# Designing a minibinder against the helices of GreB

The site on GreB, a transcription elongation factor from Pseudomonadota, poses an awkward chemical problem. Its helices are crowded with arginine and lysine, interspersed with acidic and hydrophobic residues. Long, flexible side chains like these offer both charged tips and greasy stems, and a binder has to accommodate the two together.

The target sequence: MADRDDDDDDDIPLPAGGKFYMTPKGHKTLVDELNHLWKERRPEVVRVVEWAASLGDRSENADYIEGKRELRRLDKRIRFLRKRLDNALVVDPSAQSDRSRVYFGATVTYVNSRDEERTVTIVGVDEADLNDGKINWLSPVARALLKAEVGDEVEVRTPGAVDVLEVLKISYPNA

The starting binder, 76 residues long: MRKIRMSREEKRRLFREMLRYLREHGIEGPYDLSDEEDAEVFREAFGIDDPEELDDYVHFFLVKLMPEFDEWEEFR

In silico complex, binder last:
Amino acid sequence: MADRDDDDDDDIPLPAGGKFYMTPKGHKTLVDELNHLWKERRPEVVRVVEWAASLGDRSENADYIEGKRELRRLDKRIRFLRKRLDNALVVDPSAQSDRSRVYFGATVTYVNSRDEERTVTIVGVDEADLNDGKINWLSPVARALLKAEVGDEVEVRTPGAVDVLEVLKISYPNA
Amino acid sequence: MRKIRMSREEKRRLFREMLRYLREHGIEGPYDLSDEEDAEVFREAFGIDDPEELDDYVHFFLVKLMPEFDEWEEFR
Repeated sequence: MADRDDDDDDDIPLPAGGKFYMTPKGHKTLVDELNHLWKERRPEVVRVVEWAASLGDRSENADYIEGKRELRRLDKRIRFLRKRLDNALVVDPSAQSDRSRVYFGATVTYVNSRDEERTVTIVGVDEADLNDGKINWLSPVARALLKAEVGDEVEVRTPGAVDVLEVLKISYPNA
Repeated sequence: MRKIRMSREEKRRLFREMLRYLREHGIEGPYDLSDEEDAEVFREAFGIDDPEELDDYVHFFLVKLMPEFDEWEEFR
């Protein structure tokens, strides 16, 4: 098993023993998916596999073969979710006491080297959504912004360029 | 092949022993026979050389033992 890849499970490599920061909403979303897969989807597939198995000659039964493949896909996702949740560290941005610095859950407005203003919210890796301005906390931009204060300039290295961001505003949701 | 009925306690013991053996050999899932190295570990764990009998035991593990004994608490 040493060289088996997990297919497109959206894992971002982390140092061994690392925790996965997530907002309370992000955590609930993963819990809801895991419960749905374990309590509803997997039993549905098991019923198909059991029915197909009762028909004999499993090696030539398309429903048995396809059912086992689906079960494998489900169990891969379930295993991923269980591991992610076991290593989760839920951080509520509204509880942030030091609102003058960029930490997990901050919404940051900055200007880049091309005088373009951007507003991003730093969230867990499973919560990123660029259309909604949500960037994962391990991204180069998020890492460059961490611990910055308004007025700070930070460097972000991208392929082929170094960008300089100036922090204009930092905010956190109210409790 | 059909097994003689097992008590719930016997099934739980079998599940725990199988799971421990698989994990000790680096198999954490998916649990199926599609990978030859995993299939060999399953053959050793169950002591079964017959491919059809092995498939019956792996099927039993996946569809009966795991749903009954793989404990995962619902998150709040």

Every structure here, and every verdict on whether binding rises, falls or holds, comes from computation rather than measurement. Each round mutates the parent sequence, meaning the best binder so far, and a variant replaces it only by outranking it.

## Round 1: E17A/M66Q

Problem: Is E17A/M66Q predicted to bind more tightly or more loosely than the parent sequence?

Solution: Much more loosely. Binder E17, in helix 1, has no steady partner, and M66, in helix 3, only grazes target W38, R42 and D75. The variant has no reliable pose, so its contacts are unknown, and the sparse old ones do not explain the drop.

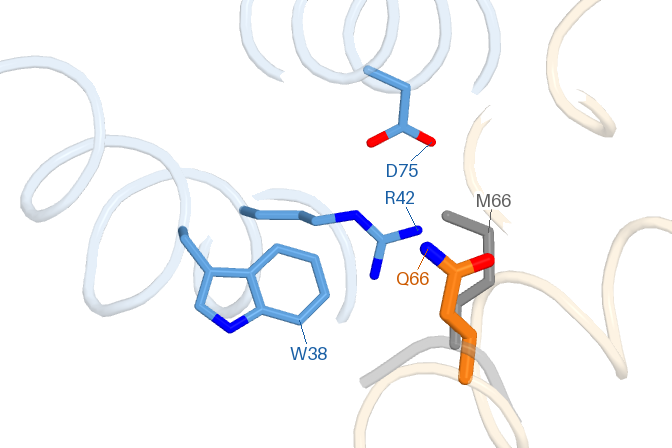
M66Q beside target W38, R42 and D75, with the old side chain gray, the new one orange and target residues blue. Dashes in these pictures mark polar contacts in a single prediction; a bond that most other predictions lack is treated as absent in the text.

## Round 2: D32L/D55Y

Problem: True or false: D32L/D55Y and the parent sequence have about equal predicted affinity.

Solution: False; the variant is predicted to bind worse. Binder loop residue D32 forms a salt bridge with target R72, while D55 in helix 3 pairs with target R58 and K68 and hydrogen-bonds to Y64. Neither replacement is charged, which plausibly explains why no clear pose emerges.

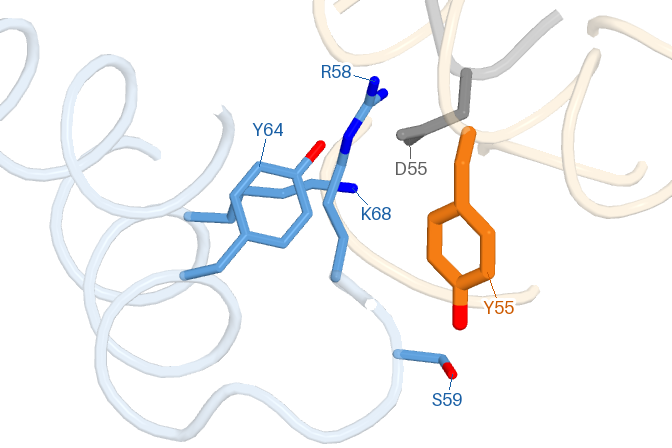
D55Y with target R58, Y64 and K68.

## Round 3: D56Y/L62N

Problem: Is predicted binding better after D56Y/L62N, or not?

Solution: No, it is worse, and the pose is uncertain. In binder helix 3, D56 pairs with target R58, while L62 rests against target L71 and hydrogen-bonds through its backbone to R42. Tyrosine removes a charge and asparagine a hydrophobic surface; either could be responsible.

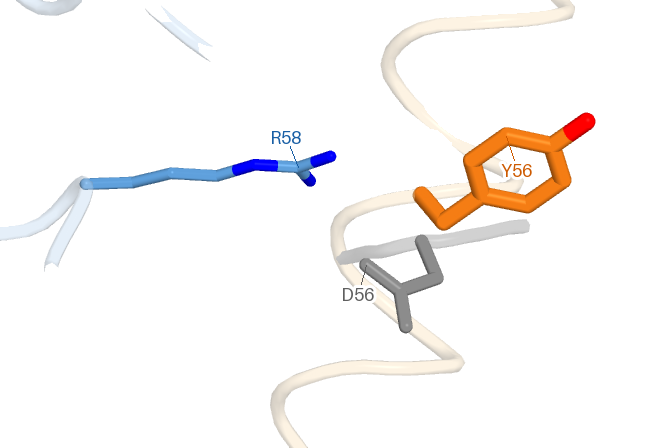
D56Y, overlaid on the parent pose, with target R58.

## Round 4: L62M/E74K

Problem: Is L62M/E74K predicted to be affinity-enhancing, affinity-reducing or neutral?

Solution: Affinity-reducing, with no dependable pose. Methionine keeps binder position 62 hydrophobic but may fit target L71 less well than branched leucine. Binder E74, in helix 3, has no steady contact, though reversing its charge could be unwelcome near so basic a site.

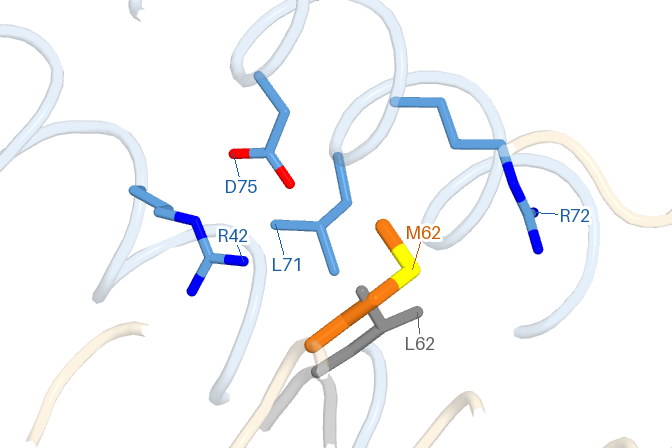
L62M among target R42, L71, R72 and D75.

## Round 5: K64I/E74D/F75M

Problem: Should we expect a tighter or a looser binder from K64I/E74D/F75M?

Solution: A looser one, which cannot be placed with confidence. All three positions lie in binder helix 3, but only K64 has a steady partner, target E50. Isoleucine cannot keep that salt bridge, a possible cause that this triple mutant does not isolate.

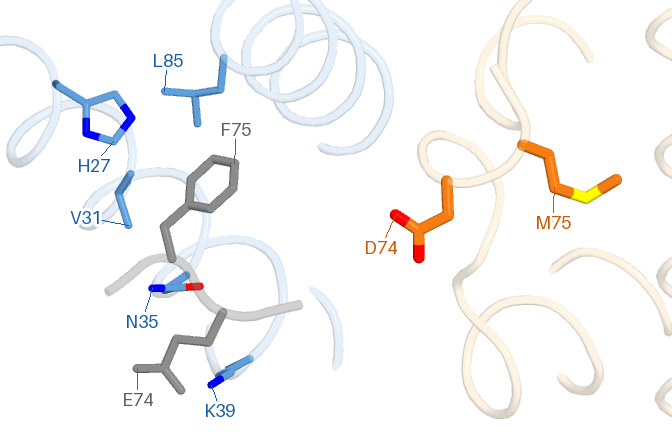
F75M and E74D, overlaid on the parent pose, with target H27, V31, N35, K39 and L85.

## Round 6: E28R/D55S

Problem: E28R/D55S leaves predicted affinity about the same. True or false?

Solution: False; predicted binding is far worse, and the pose is unresolved. Binder loop residue E28 pairs with target R79, which arginine would tend to repel. Serine, like tyrosine earlier, removes the charge that binder D55 offers target R58 and K68.

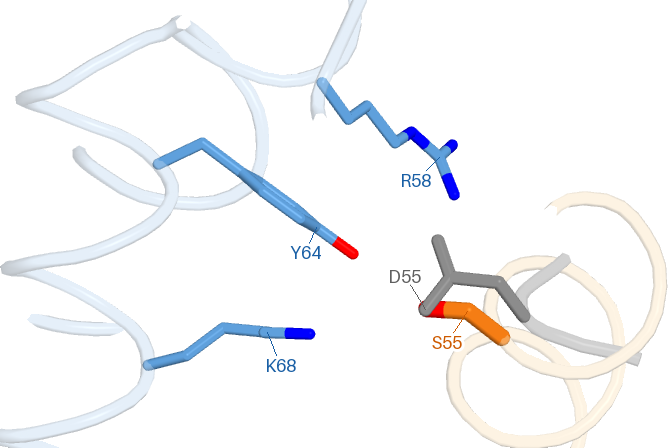
D55S, overlaid on the parent pose, with target R58, Y64 and K68.

## Round 7: E28N/E74L

Problem: Does E28N/E74L improve predicted binding?

Solution: No, it is far worse, with no trustworthy pose. Both mutations remove an acid from the binder, and only E28 has a steady partner. Losing that bridge to target R79 may be costly even without added repulsion, although E74L could contribute.

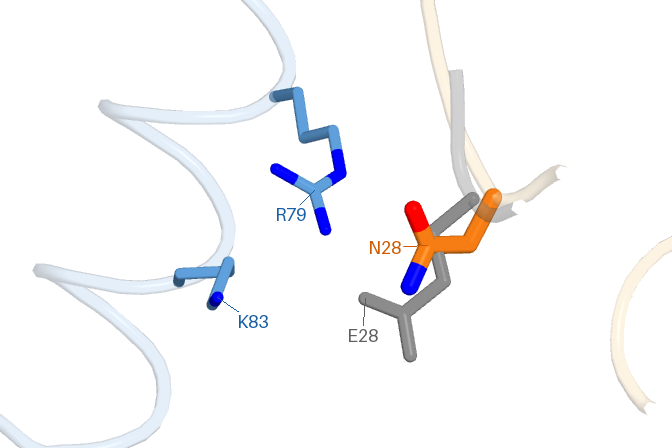
E28N, overlaid on the parent pose, with target R79 and K83.

## Round 8: L62F/D70P

Problem: Classify the predicted effect of L62F/D70P: enhancing, reducing or neutral?

Solution: Reducing, and the variant finds no settled placement. Binder D70 lies against target W38 and pairs with R82. Proline removes that charge and may distort helix 3, while phenylalanine at binder position 62 may fit poorly against target L71.

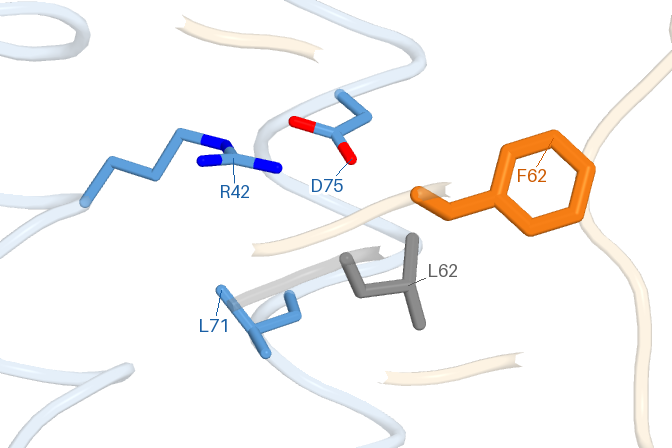
L62F with target R42, L71 and D75.

## Round 9: P67F/F75Y

Problem: Is P67F/F75Y a tighter or a looser binder in the predictions?

Solution: Far looser. In binder helix 3, P67 merely brushes target W38 and R42, and F75 has no lasting contact. Replacing proline might alter the local backbone, but without a credible pose the contacts leave this result unexplained.

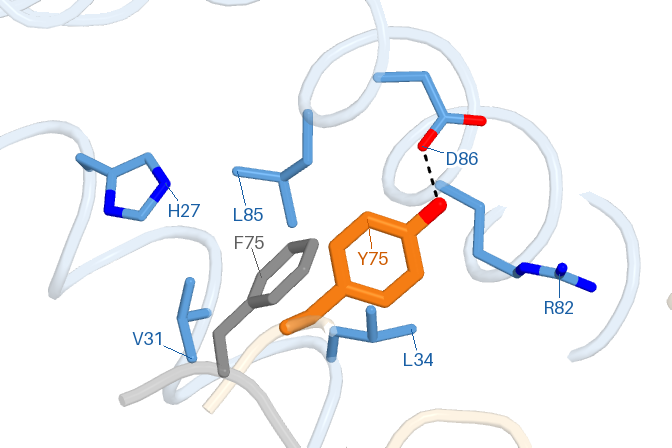
F75Y with target H27, V31, L34, R82, L85 and D86.

## Round 10: D32V/L62F/M66D

Problem: True or false: D32V/L62F/M66D is predicted to match the parent sequence.

Solution: False; it fares worse and lacks a clear pose. Valine cannot keep the salt bridge from binder D32 to target R72, phenylalanine reshapes the contact with target L71, and aspartate 66 may bring a like charge near target D75. Any of these could matter.

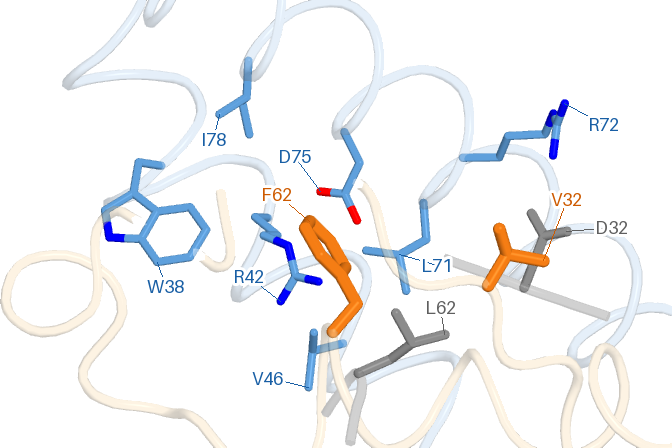
L62F and D32V, overlaid on the parent pose, with target residues including R42, L71 and R72.

## Round 11: Y21F/L65G

Problem: Is binding expected to be better after Y21F/L65G?

Solution: No, worse, and the pose is indeterminate. Neither binder Y21 in helix 1 nor L65 in helix 3 steadily touches the target, so contacts offer no explanation. Glycine often weakens helices, making an effect on the fold conceivable.

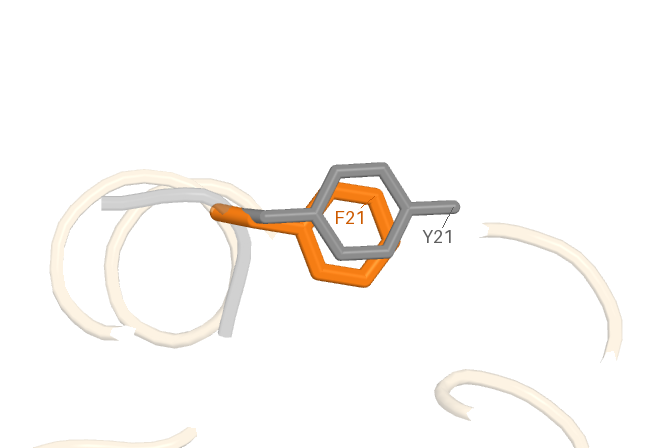
Y21F, overlaid on the parent pose, with no target residue close enough to draw.

## Round 12: E28K/L62Y/F75M

Problem: Does E28K/L62Y/F75M enhance, reduce or preserve predicted affinity?

Solution: It reduces it, leaving no convincing pose. Lysine again removes the acid facing target R79, and tyrosine puts a bulky ring where binder L62 meets target L71. Both are plausible costs, inseparable here from the change at the noncontacting binder F75.

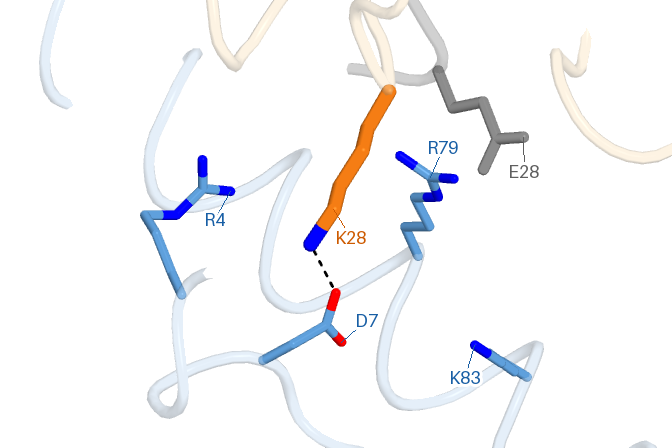
E28K with target R4, D7, R79 and K83.

## Round 13: Y21F/Y31E/E68N

Problem: Is Y21F/Y31E/E68N predicted to be tighter or looser than the parent sequence?

Solution: Far tighter, and it becomes the new parent sequence. None of the three original residues has a steady target contact. Now binder loop residue E31 lies against target D75 and K76 and forms a salt bridge with R79. Binder F21 still has no partner, and N68 in helix 3 just skims target W38 and R82.

The pose shifts too. Binder D32 gains a salt bridge to target K76, and the backbones of binder P30 and L33 hydrogen-bond to target R72. Lost are the binder's E28 bridge to target R79, its P30 packing against target R72 and its D55 hydrogen bond to target Y64. E31 in effect takes over from E28, making it the likeliest source of the gain, though it is not tested alone.

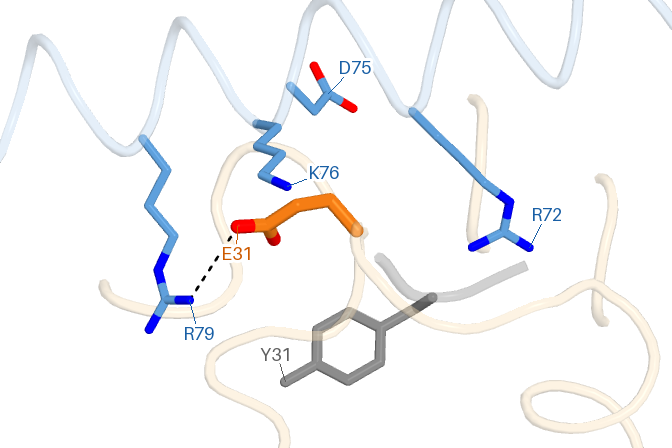
Y31E, with the old binder overlaid on the new pose, beside target R72, D75, K76 and R79.

## Round 14: E31R/M66D

Problem: E31R/M66D and the new parent sequence have similar predicted affinity. True or false?

Solution: False; the variant is predicted to be far weaker, with no reliable pose. Arginine 31 would face the positive target K76 and R79. Binder M66 now rests on target R72 and D75, so aspartate would trade that packing for a charge beside an acid. Both changes look unfavorable.

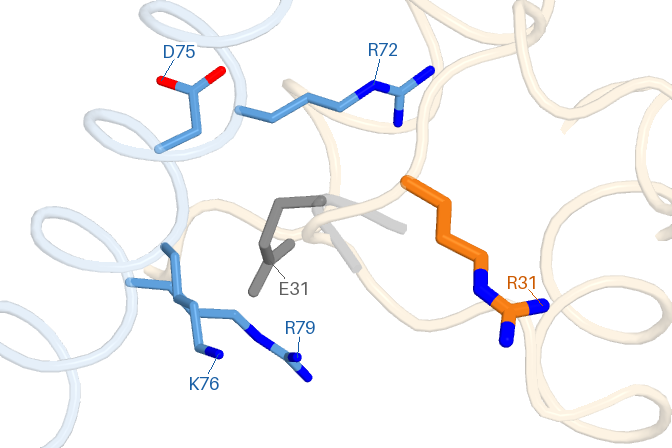
E31R, overlaid on the parent pose, with target R72, D75, K76 and R79.

## Round 15: D35N/L62F

Problem: Is modelled binding better with D35N/L62F, or not?

Solution: It is far worse, and the placement is uncertain. Binder D35, in helix 2, pairs with target K68 and R72, and binder L62 now packs against those same residues. Asparagine keeps roughly the shape but drops the charge, while phenylalanine adds bulk, so both may disturb one patch.

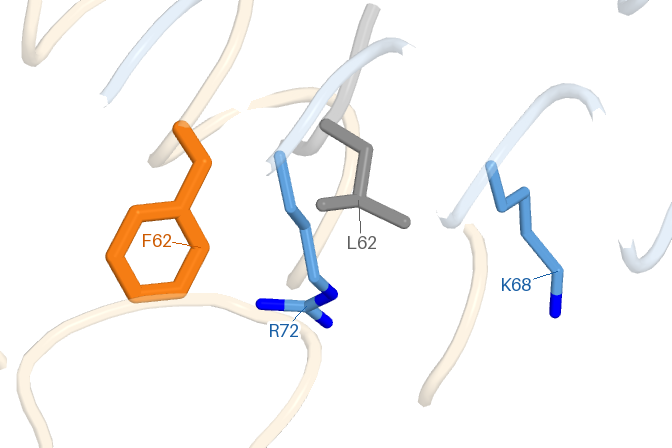
L62F, overlaid on the parent pose, with target K68 and R72.

## Round 16: D38L/N68E

Problem: In the predictions, is D38L/N68E affinity-enhancing, affinity-reducing or neutral?

Solution: Affinity-enhancing, so both mutations are carried forward. Binder D38 in helix 2 gives up a salt bridge to target R72, which leucine only grazes. Binder position 68 returns to its original glutamate, with no steady contact. Elsewhere, binder D70 gains packing against target R79, while backbone hydrogen bonds from binder P30 to target R72 and binder P67 to target R82 disappear.

These contacts do not readily explain the gain. Perhaps D38 is redundant because binder D35 already pairs with target R72.

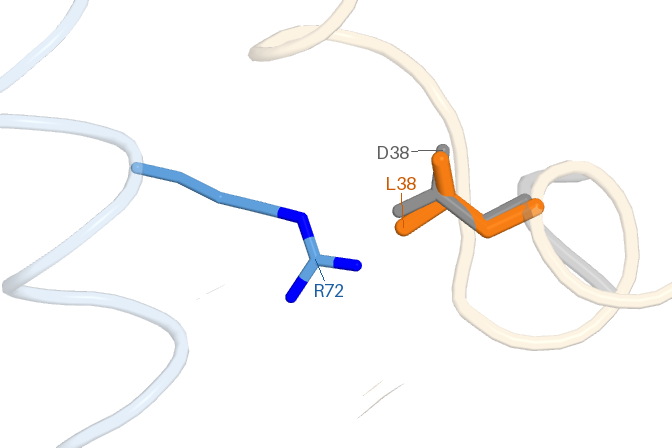
D38L beside target R72.

## Round 17: D35Y/L62A

Problem: Does D35Y/L62A tighten or loosen predicted binding?

Solution: It loosens it greatly, and the parent sequence stays. Binder Y35 loses the salt bridges to target K68 and R72. Binder A62 still touches target K68, but loses the packing on R72 and the backbone hydrogen bond to R42. The pose shifts, breaking the bridges from binder E31 to target R79 and binder D32 to target K76. This suggests that the mutated pair helps hold the loop in place.

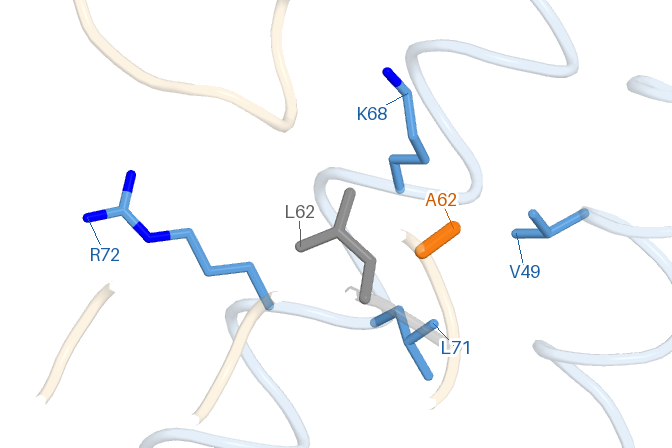
L62A with target V49, K68, L71 and R72.

## What GreB wants from a binder

The best design comes from round 16 and differs from the start by Y21F/Y31E/D38L. It is predicted to bind far better, with a confidently modelled interface.

Its sequence: MRKIRMSREEKRRLFREMLRFLREHGIEGPEDLSDEELAEVFREAFGIDDPEELDDYVHFFLVKLMPEFDEWEEFR

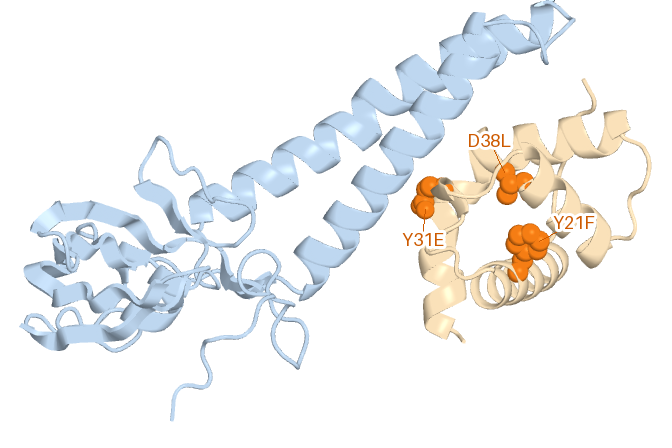
The final complex, with the target pale blue, the binder pale orange and side chains that differ from the start as orange spheres.

The predictions favor acids placed directly opposite the target's basic residues. Binder E31, D70 and E73 meet target R79, binder D32 meets target K76, binder D35 meets target K68 and R72, and binder D56 meets target R58. Placement seems to matter more than number, since the best design does without D38.

They also favor moderately sized nonpolar side chains along helix 3. Binder L62 and M66 lie against target R72, binder V63 against target V46, and binder P67 against target W38 and R42. Binder F69 adds aromatic packing on target R79. Hydrogen bonds complete the interface, from binder H59 to target E50 and Y64, and from the binder backbone at L33 to target R72 and at L62 and V63 to target R42.

The predictions disfavor positive charges facing target R79, neutral replacements for binder D32 or D35, polar residues at binder position 66, and proline or glycine newly placed in helix 3. Every variant replacing binder L62 also ranks lower. Because mutations always come in combination, these are patterns across variants, and no single residue's contribution is established.